Student: The target is translation initiation factor SUI1: MARPNKNMFEMGADFDDGWQSDNKGKEKAAGSKEIKAPEKHQLHFAKEKRRGKVVTIVKPFYLSESELKKLLKQLKSKLGTGGTHKENTLEFQGELQEKLKTALEALGFRFKR

The starting antibody Fv is: VH: EVQLVESGGGLIQPGGSLRLSCAASGFTLSDYAMSWVRQAPGKGLEWVSVIILFPFTSYADSVKGRFTISRDNSKNTLYLQMSSLRAEDTAVYYCARRQGGRFDYWGQGTMVTVSS VL: DIQMTQSPFTLSASVGDRVTITCRASQSIDNDLNWYQQKPGKAPKLLIYAADTNRSGVPSRFSGSESGTDFTLTISSLQPEDFATYYCQQYNSEPFTFGQGTKVEIK

The predicted pose of the binder on its target:
């Protein structure tokens, strides 16, 4: 059951199934990516040390590639830090769990309890 | 200082259209999920719509297809375009800032009266 | 939709009284529950979020608790400025729904 088109959030018109979903009798390949509204996420943090520096990791995101890139850009600008994305994951330089949680919750994302 | 100021309410006939505005100051509007919440006279609160970055938008069933939430980031302003208005849309309309699932800042509201 | 059933609808109390307002969710909502205060002619104000966490600046006489799908707002010693209408609101699932409100009046 697909939510209304989440890959392209057009001018606020509602779509019970107006999402730009291409759910014609076959999905685009077995690698179709599930997309969820921000509030349907259950994000969690991980921390890694790379070359002596902390990297804060947040995942999993259920967003299109373009949406994840836009989110990354917004968060990097807001936090003033470097970051990258891989698959369904965002990674940021530094110990940023609290700042990221606050910023992501402001955007409607939810975290694992 | 976070402030939200709604405008654009008024008296309108059934079937008419109105656009509500919400001017935000003290924060960047696109950093937050923003919602409209309404309250009919003497009644409780009803969530109407949300807009998030991208944008992602969502609507209460009662307004789907008739209301459109949008924003202009250069003016730091949220909008609600209402069309095909009905008597049951009569309410004070608040814009509200979300932090997670909570509405932490509200405007003072603008009254929409759909005369029957 | 998740229904939020608030009780009582109206409550008469005196300054200094302990006041308890309850809100029941029609299904599990974890701790995704907020409490708001609204005075006549004014916008609601957030008091408590995540069921039991006071917003910064909210007096400690306000507290929230939960047991299963039952949520409680308690005012330990009612003050003159606390006469208002109180709403619970769930944010576990859209549409975010509110209780019908509890009006706290002077006895």
């Amino acid at each position: 059951m697909a939510r209304p088109n989440k890959n392209m959030f057009e001018m606020g018109a509602d779509f019970d199934d107006g999402w730009q979903s291409d759910n014609k009798g076959k999905e685009k390949a077995a690698g179709s990516k599930e997309i969820k509204a921000p509030e349907k996420h259950q994000l969690h943090f991980a921390k890694e040390k790379r070359r002596g520096k902390v990297v804060t990791i947040v995942k999993p995101f259920y967003l299109s590639e373009s949406e994840l890139k836009k989110l990354l850009k917004q968060l990097k600008s807001k936090l003033g830090t470097g970051g990258t994305h891989k698959e369904n994951t965002l990674e940021f330089q530094g110990e940023l769990q609290e700042k990221l949680k606050t910023a992501l919750e402001a955007l409607g994302f939810r975290f694992k309890r | 200082e976070v402030q939200l100021v709604e405008s654009g309410g008024g008296l309108i006939q059934p079937g008419g259209s109105l656009r509500l505005s919400c001017a935000a100051s003290g924060f960047t509007l696109s950093d937050y999920a923003m919602s409209w919440v309404r309250q009919a006279p003497g009644k409780g609160l009803e969530w109407v719509s949300v807009i998030i970055l991208f944008p992602f938008t969502s609507y209460a069933d009662s307004v789907k297809g008739r209301f459109t939430i949008s924003r202009d980031n250069s003016k730091n302003t949220l909008y609600l375009q209402m069309s095909s208005l009905r008597a049951e849309d009569t309410a004070v309309y608040y814009c509200a800032r979300r932090q997670g699932g909570r509405f932490d800042y509200w405007g003072q509201g603008t009254m929409v009266t759909v005369s029957s | 939709d998740i229904q939020m059933t608030q009780s009582p609808f109206t409550l008469s109390a005196s300054v200094g009284d302990r006041v308890t307002i309850t809100c029941r969710a029609s299904q599990s909502i974890d701790n995704d529950l907020n409490w708001y205060q609204q005075k006549p002619g004014k916008a609601p104000k957030l008091l408590i979020y995540a069921a039991d966490t006071n917003r910064s600046g909210v007096p400690s006489r306000f507290s929230g608790s939960e047991s299963g799908t039952d949520f409680t707002l308690t005012i330990s010693s009612l003050q003159p400025e606390d006469f208002a209408t109180y709403y619970c609101q769930q944010y576990n699932s859209e549409p975010f729904t509110f209780g019908q409100g509890t009006k706290v009046e002077i006895k």

Tutor: All the structures and binding outcomes here are computed predictions, and none has been measured.

Student: Numbering each chain sequentially, what about VH G100D with VL E94D? VH Gly100 makes a backbone hydrogen bond with target Glu105, and VL Glu94 lies near the like-charged target Glu39.

Tutor: The mutant is predicted to be strongly deleterious against the starting design, our reference, and yields no reliable complex. VH Asp100 may repel Glu105, while VL Asp94 leaves an acid near Glu39.

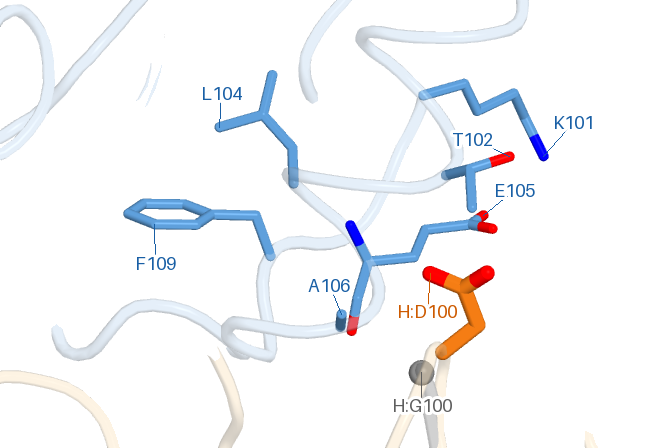
VH G100D overlaid on the reference pose near target Glu105 and Ala106, with the old side chain gray, the new one orange and target residues blue. Dashes in these pictures mark polar contacts in a single prediction; the discussion ignores those that don't recur across predictions.

Student: And VH Y32M with F54R? Tyr32 rests on target Ala106, and Phe54 against target Leu63, Glu67, Lys70 and Leu71.

Tutor: It scores far below the reference, with no trustworthy pose. A charged arginine probably suits those leucines poorly, though Met32 may contribute.

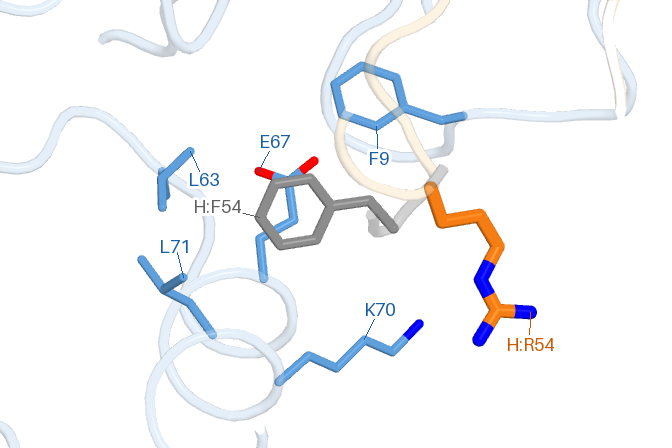
VH F54R overlaid on the reference pose near target Leu63, Glu67, Lys70 and Leu71.

Student: What about VH S30Q with Q99M? Ser30's backbone bonds to target Gln74, while Gln99 bonds to the backbone of target Thr102 and touches Ala106.

Tutor: The pair is predicted to impair binding. The pose moves, Gln30 keeps the backbone bond, and Met99 lies against target Glu105 and Ala106. Methionine cannot replace glutamine's side-chain hydrogen bond, which may matter.

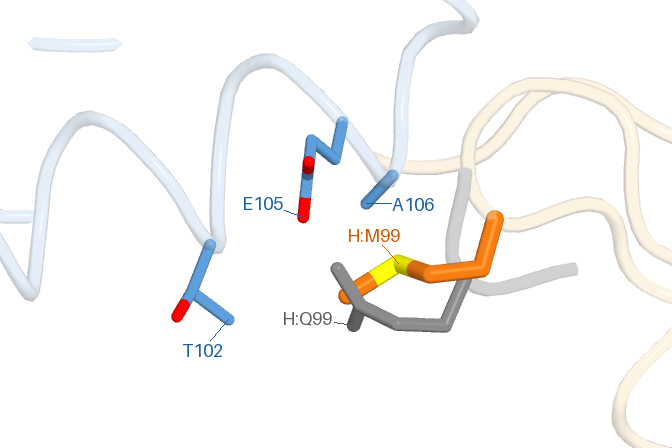
VH Q99M beside target Thr102, Glu105 and Ala106.

Student: Next is VH D31P with Y59I. Asp31 bonds to target Gln74 and forms a salt bridge with Lys78. Tyr59 bonds to the backbone of target Gly12 and touches Asp14.

Tutor: That is predicted to be very harmful, and no dependable pose emerges. Both mutations remove polar groups, and proline may also distort CDR-H1.

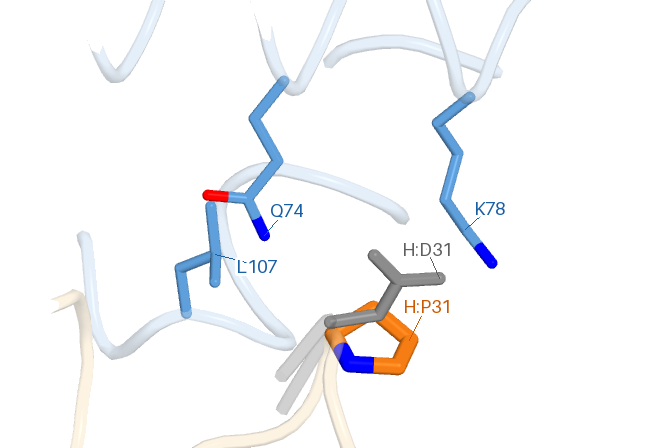
VH D31P beside target Gln74, Lys78 and Leu107.

Student: How does VH S30R with VL D32Y fare? Ser30 has that backbone bond to Gln74, and VL Asp32 forms salt bridges with target Arg110 and Arg113.

Tutor: It scores below the reference. In a shifted pose, VH Arg30 keeps the bond, but VL Tyr32 merely leans on Arg110, and VL Asn31 loses its bond to Arg113. Lost charge pairing is the likely cost.

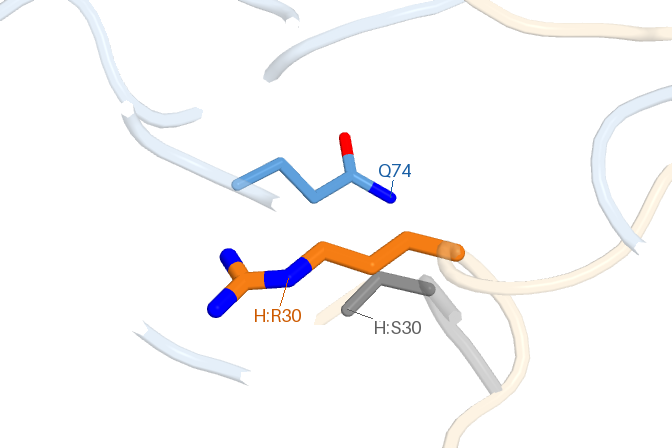
VH S30R beside target Gln74.

Student: And VH G100T with VL D30E? Gly100 bonds to Glu105 through its backbone, and VL Asp30 pairs with target Arg113.

Tutor: This is predicted to be highly deleterious, with no credible complex. Glutamate keeps the charge, so I suspect branched threonine crowds the target helix, but neither mutation is isolated.

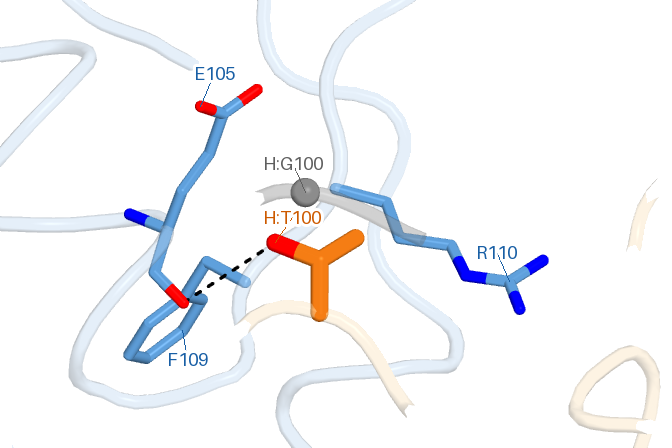
VH G100T beside target Glu105, Phe109 and Arg110.

Student: What of VH F56S with Y59Q? Phe56 covers target Ala37 and Pro38, and Tyr59 contacts target Gly12 and Asp14.

Tutor: The mutant falls far below the reference and cannot be placed reliably. Losing two aromatic rings probably removes too much packing surface.

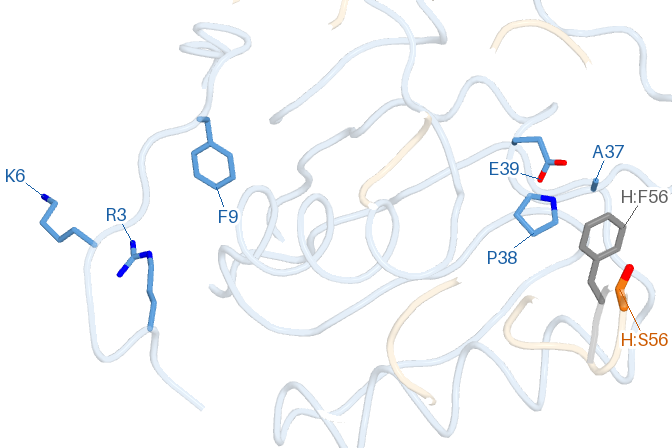
VH F56S beside target Ala37, Pro38 and Glu39.

Student: Then VH I52M with G100S? Ile52 touches target Pro38 and Leu107, and Gly100 has its backbone bond to Glu105.

Tutor: It is predicted to improve binding greatly and becomes the reference. The pose adjusts: Met52 stays on Pro38, VH Leu53 takes up Leu107, and Ser100 keeps the backbone bond while packing against Glu105. Small, neutral serine may fit where aspartate and threonine do not, though flexible methionine could share the credit.

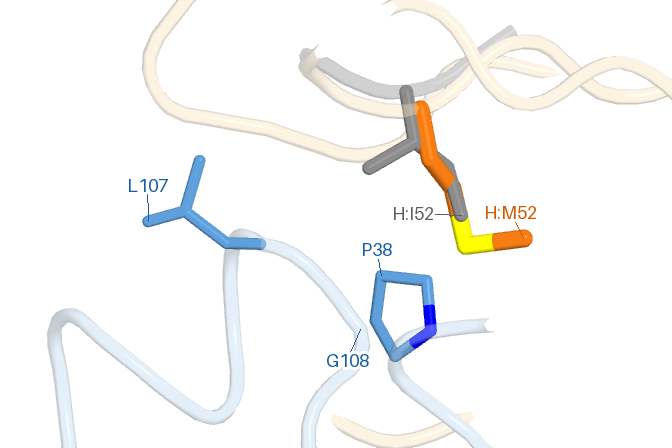
VH I52M near target Pro38, Leu107 and Gly108, with the old binder overlaid on the new pose.

Student: From there, what about VH F56H with R98V? Phe56 now covers target Lys36, Ala37 and Pro38, and Arg98 forms a salt bridge with target Glu39.

Tutor: That is predicted to impair binding severely. The pose shifts, His56 retains Ala37 and Pro38, and Val98 only grazes target Ala106. The missing salt bridge and the smaller, more polar ring could both be responsible.

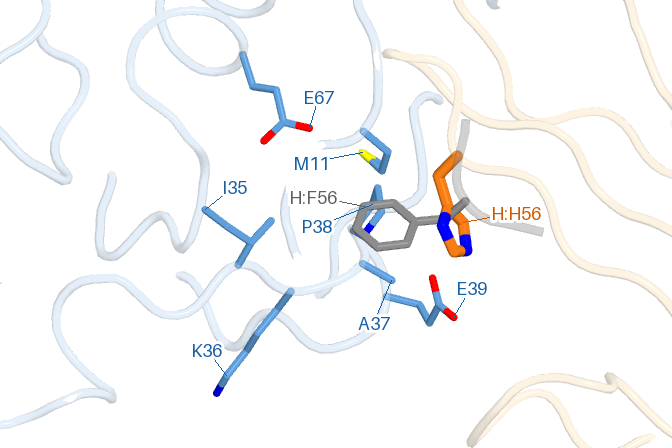
VH F56H beside target Lys36, Ala37 and Pro38.

Student: And VH D31P with VL D32E? VH Asp31 holds target Gln74 and Lys78, and VL Asp32 holds target Arg110 and Arg113.

Tutor: It scores far below the reference, without a convincing pose. Proline again removes the partner for Lys78, and the longer glutamate may misplace its charge.

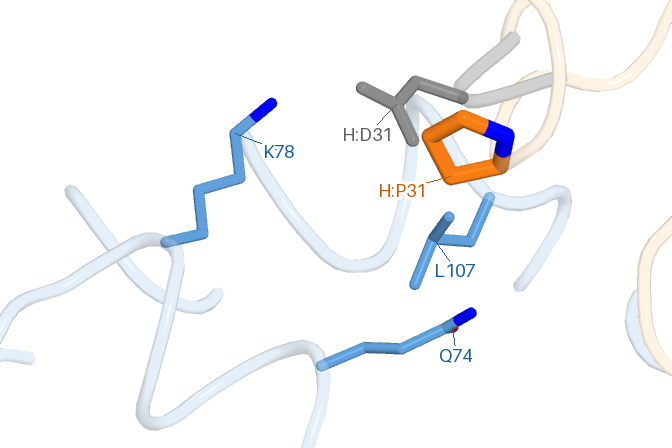
VH D31P near target Gln74 and Lys78.

Student: How about VH S100H with VL F96N? Ser100 bonds to and packs against target Glu105, while Phe96 just brushes target Glu39.

Tutor: This is predicted to be very harmful, leaving no reliable pose. Histidine may be too bulky beside the helix, and losing Phe96 could disturb the junction between VH and VL.

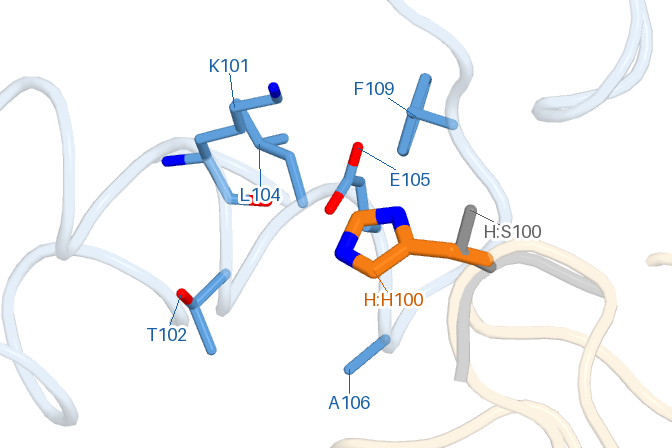
VH S100H overlaid on the reference pose near target Thr102, Glu105 and Ala106.

Student: What about VL E94S with F96Y? Glu94 presses against the like-charged target Glu39, which Phe96 hardly reaches.

Tutor: The pair is predicted to be beneficial and is carried forward as the reference. Ser94's backbone and Tyr96 both hydrogen-bond to Glu39. Target Trp19 settles against VL Ser94 and VH Val50 and Met52, although VH Gln99 loses its Thr102 bond. Replacing repulsion with hydrogen bonds plausibly explains the gain.

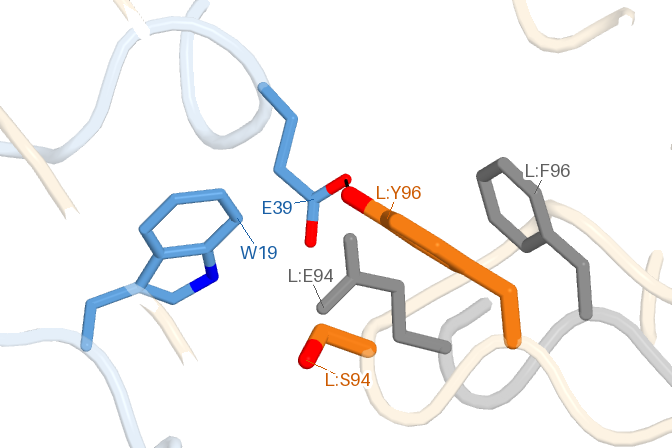
VL E94S and F96Y beside target Trp19 and Glu39.

Student: And VH L53M with S58N? Leu53 touches target Gln74 and Leu107, while Ser58 bonds to the backbone of target Gly18 and touches Trp19.

Tutor: That is predicted to be neutral, so the reference stays. Met53 adds target Lys70 and Leu71, and Asn58 bonds to the backbone of target Asp17 instead. Lost contacts with target Ile35 and Gln20 may offset any gain.

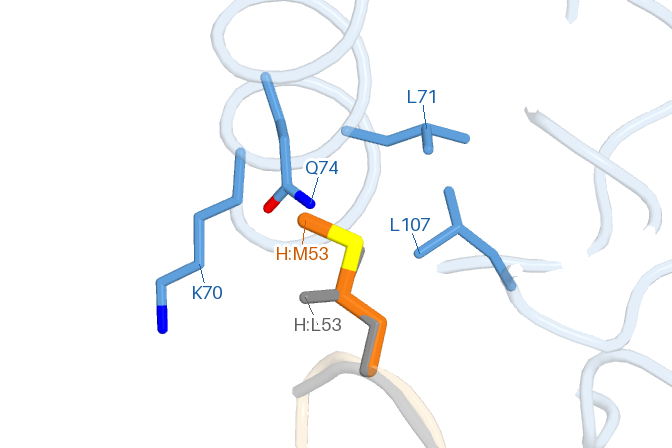
VH L53M beside target Lys70, Leu71, Gln74 and Leu107.

Student: Next, VH P55G with F56Y? Pro55 touches target Asp22, and Phe56 nestles among target Trp19, Ser21 and Ile35 through Pro38.

Tutor: It scores level with the reference and is not kept. The pose shifts, Gly55 makes little contact, and Tyr56 keeps only Ala37 and Pro38. VH Val50 and Met52 release Trp19, so that packing may be dispensable.

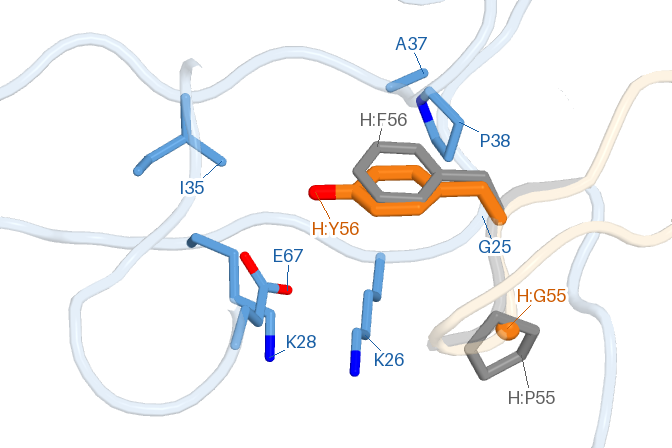
VH F56Y and P55G near target Ile35, Ala37 and Pro38, with the old binder overlaid on the new pose.

Student: What of VH D31Q with Y32M? Asp31 engages target Gln74 and Lys78, and Tyr32 rests on target Ala106.

Tutor: This is predicted to be strongly deleterious. Gln31 hydrogen-bonds to Lys78 but loses the salt bridge and the Gln74 bond. Met32 still touches Ala106, while packing elsewhere on Trp19 and Gln74 recedes. The charge probably matters, although both Y32M mutants also score poorly.

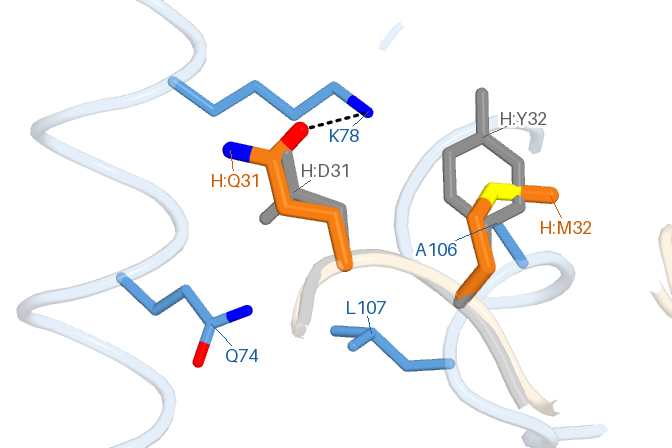
VH D31Q and Y32M beside target Gln74, Lys78 and Ala106.

Student: And VH T57Y with VL Y91F? Their backbones bond to target Gln20 and Arg110, respectively.

Tutor: The change is predicted to be harmless, but the reference stands. Both bonds survive, as backbone bonds can. Tyr57 adds packing on target Gln20, Ser21 and Asp22 and a bond to Asp22, perhaps gaining little because that loop is flexible.

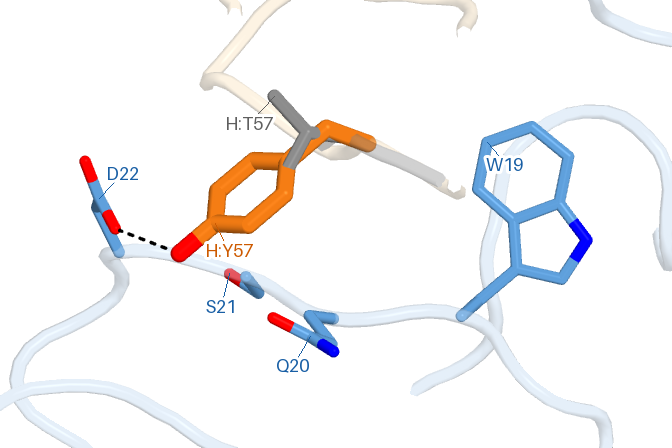
VH T57Y beside target Gln20, Ser21 and Asp22.

Student: How about VH S58V with VL S93P? Ser58 contacts target Gly18 and Trp19, and Ser93 skims target Glu39 and Lys40.

Tutor: It is predicted to be neutral and is not adopted. Val58 and Pro93 make only glancing contacts. VH packing on Trp19 recedes, while VH Met52 and VL Ser94 gain contacts with Glu39, which may compensate.

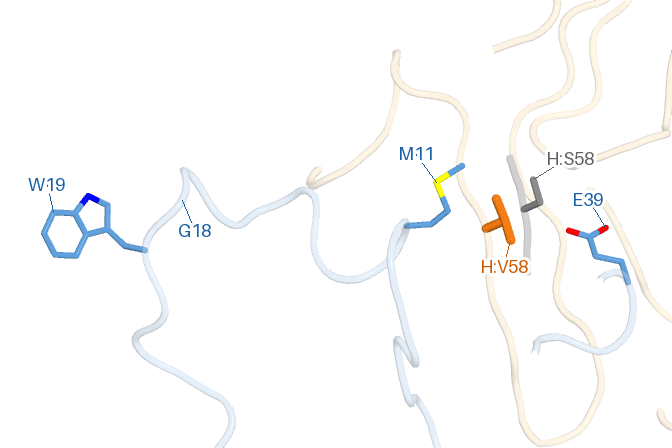
VH S58V near target Gly18, Trp19 and Glu39.

Student: Which design is best overall?

Tutor: The one with VH I52M and G100S plus VL E94S and F96Y. It scores far above the start and has a confidently predicted interface: VH: EVQLVESGGGLIQPGGSLRLSCAASGFTLSDYAMSWVRQAPGKGLEWVSVIMLFPFTSYADSVKGRFTISRDNSKNTLYLQMSSLRAEDTAVYYCARRQSGRFDYWGQGTMVTVSS VL: DIQMTQSPFTLSASVGDRVTITCRASQSIDNDLNWYQQKPGKAPKLLIYAADTNRSGVPSRFSGSESGTDFTLTISSLQPEDFATYYCQQYNSSPYTFGQGTKVEIK

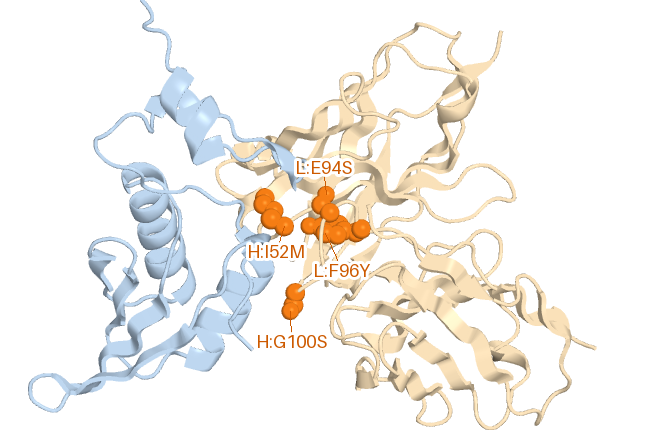
The final complex, with the target pale blue, the binder pale orange and side chains that differ from the start as orange spheres.

Student: So what does this target want from a binder?

Tutor: The predictions favor matched charges around a hydrophobic center, though paired mutations leave individual contributions uncertain. Keep aspartate at VH 31 for target Lys78 and at VL 32 for Arg110 and Arg113. Meet target Glu39 with VH Arg98, a neutral serine at VL 94 and a hydrogen-bonding tyrosine at VL 96.

In CDR-H2, they favor methionine at 52, leucine or methionine at 53, phenylalanine at 54 and a large aromatic at 56, covering target Pro38, Leu63, Leu71 and Leu107. Along the helix bearing target Glu105 and Ala106, they favor VH Tyr32, Gln99 and a small serine at 100.

Avoid acids facing Glu39 or Glu105, bulk or branching at VH 100, proline at VH 31 and charge at VH 54. Extra contacts with the target loop around Trp19 appear optional.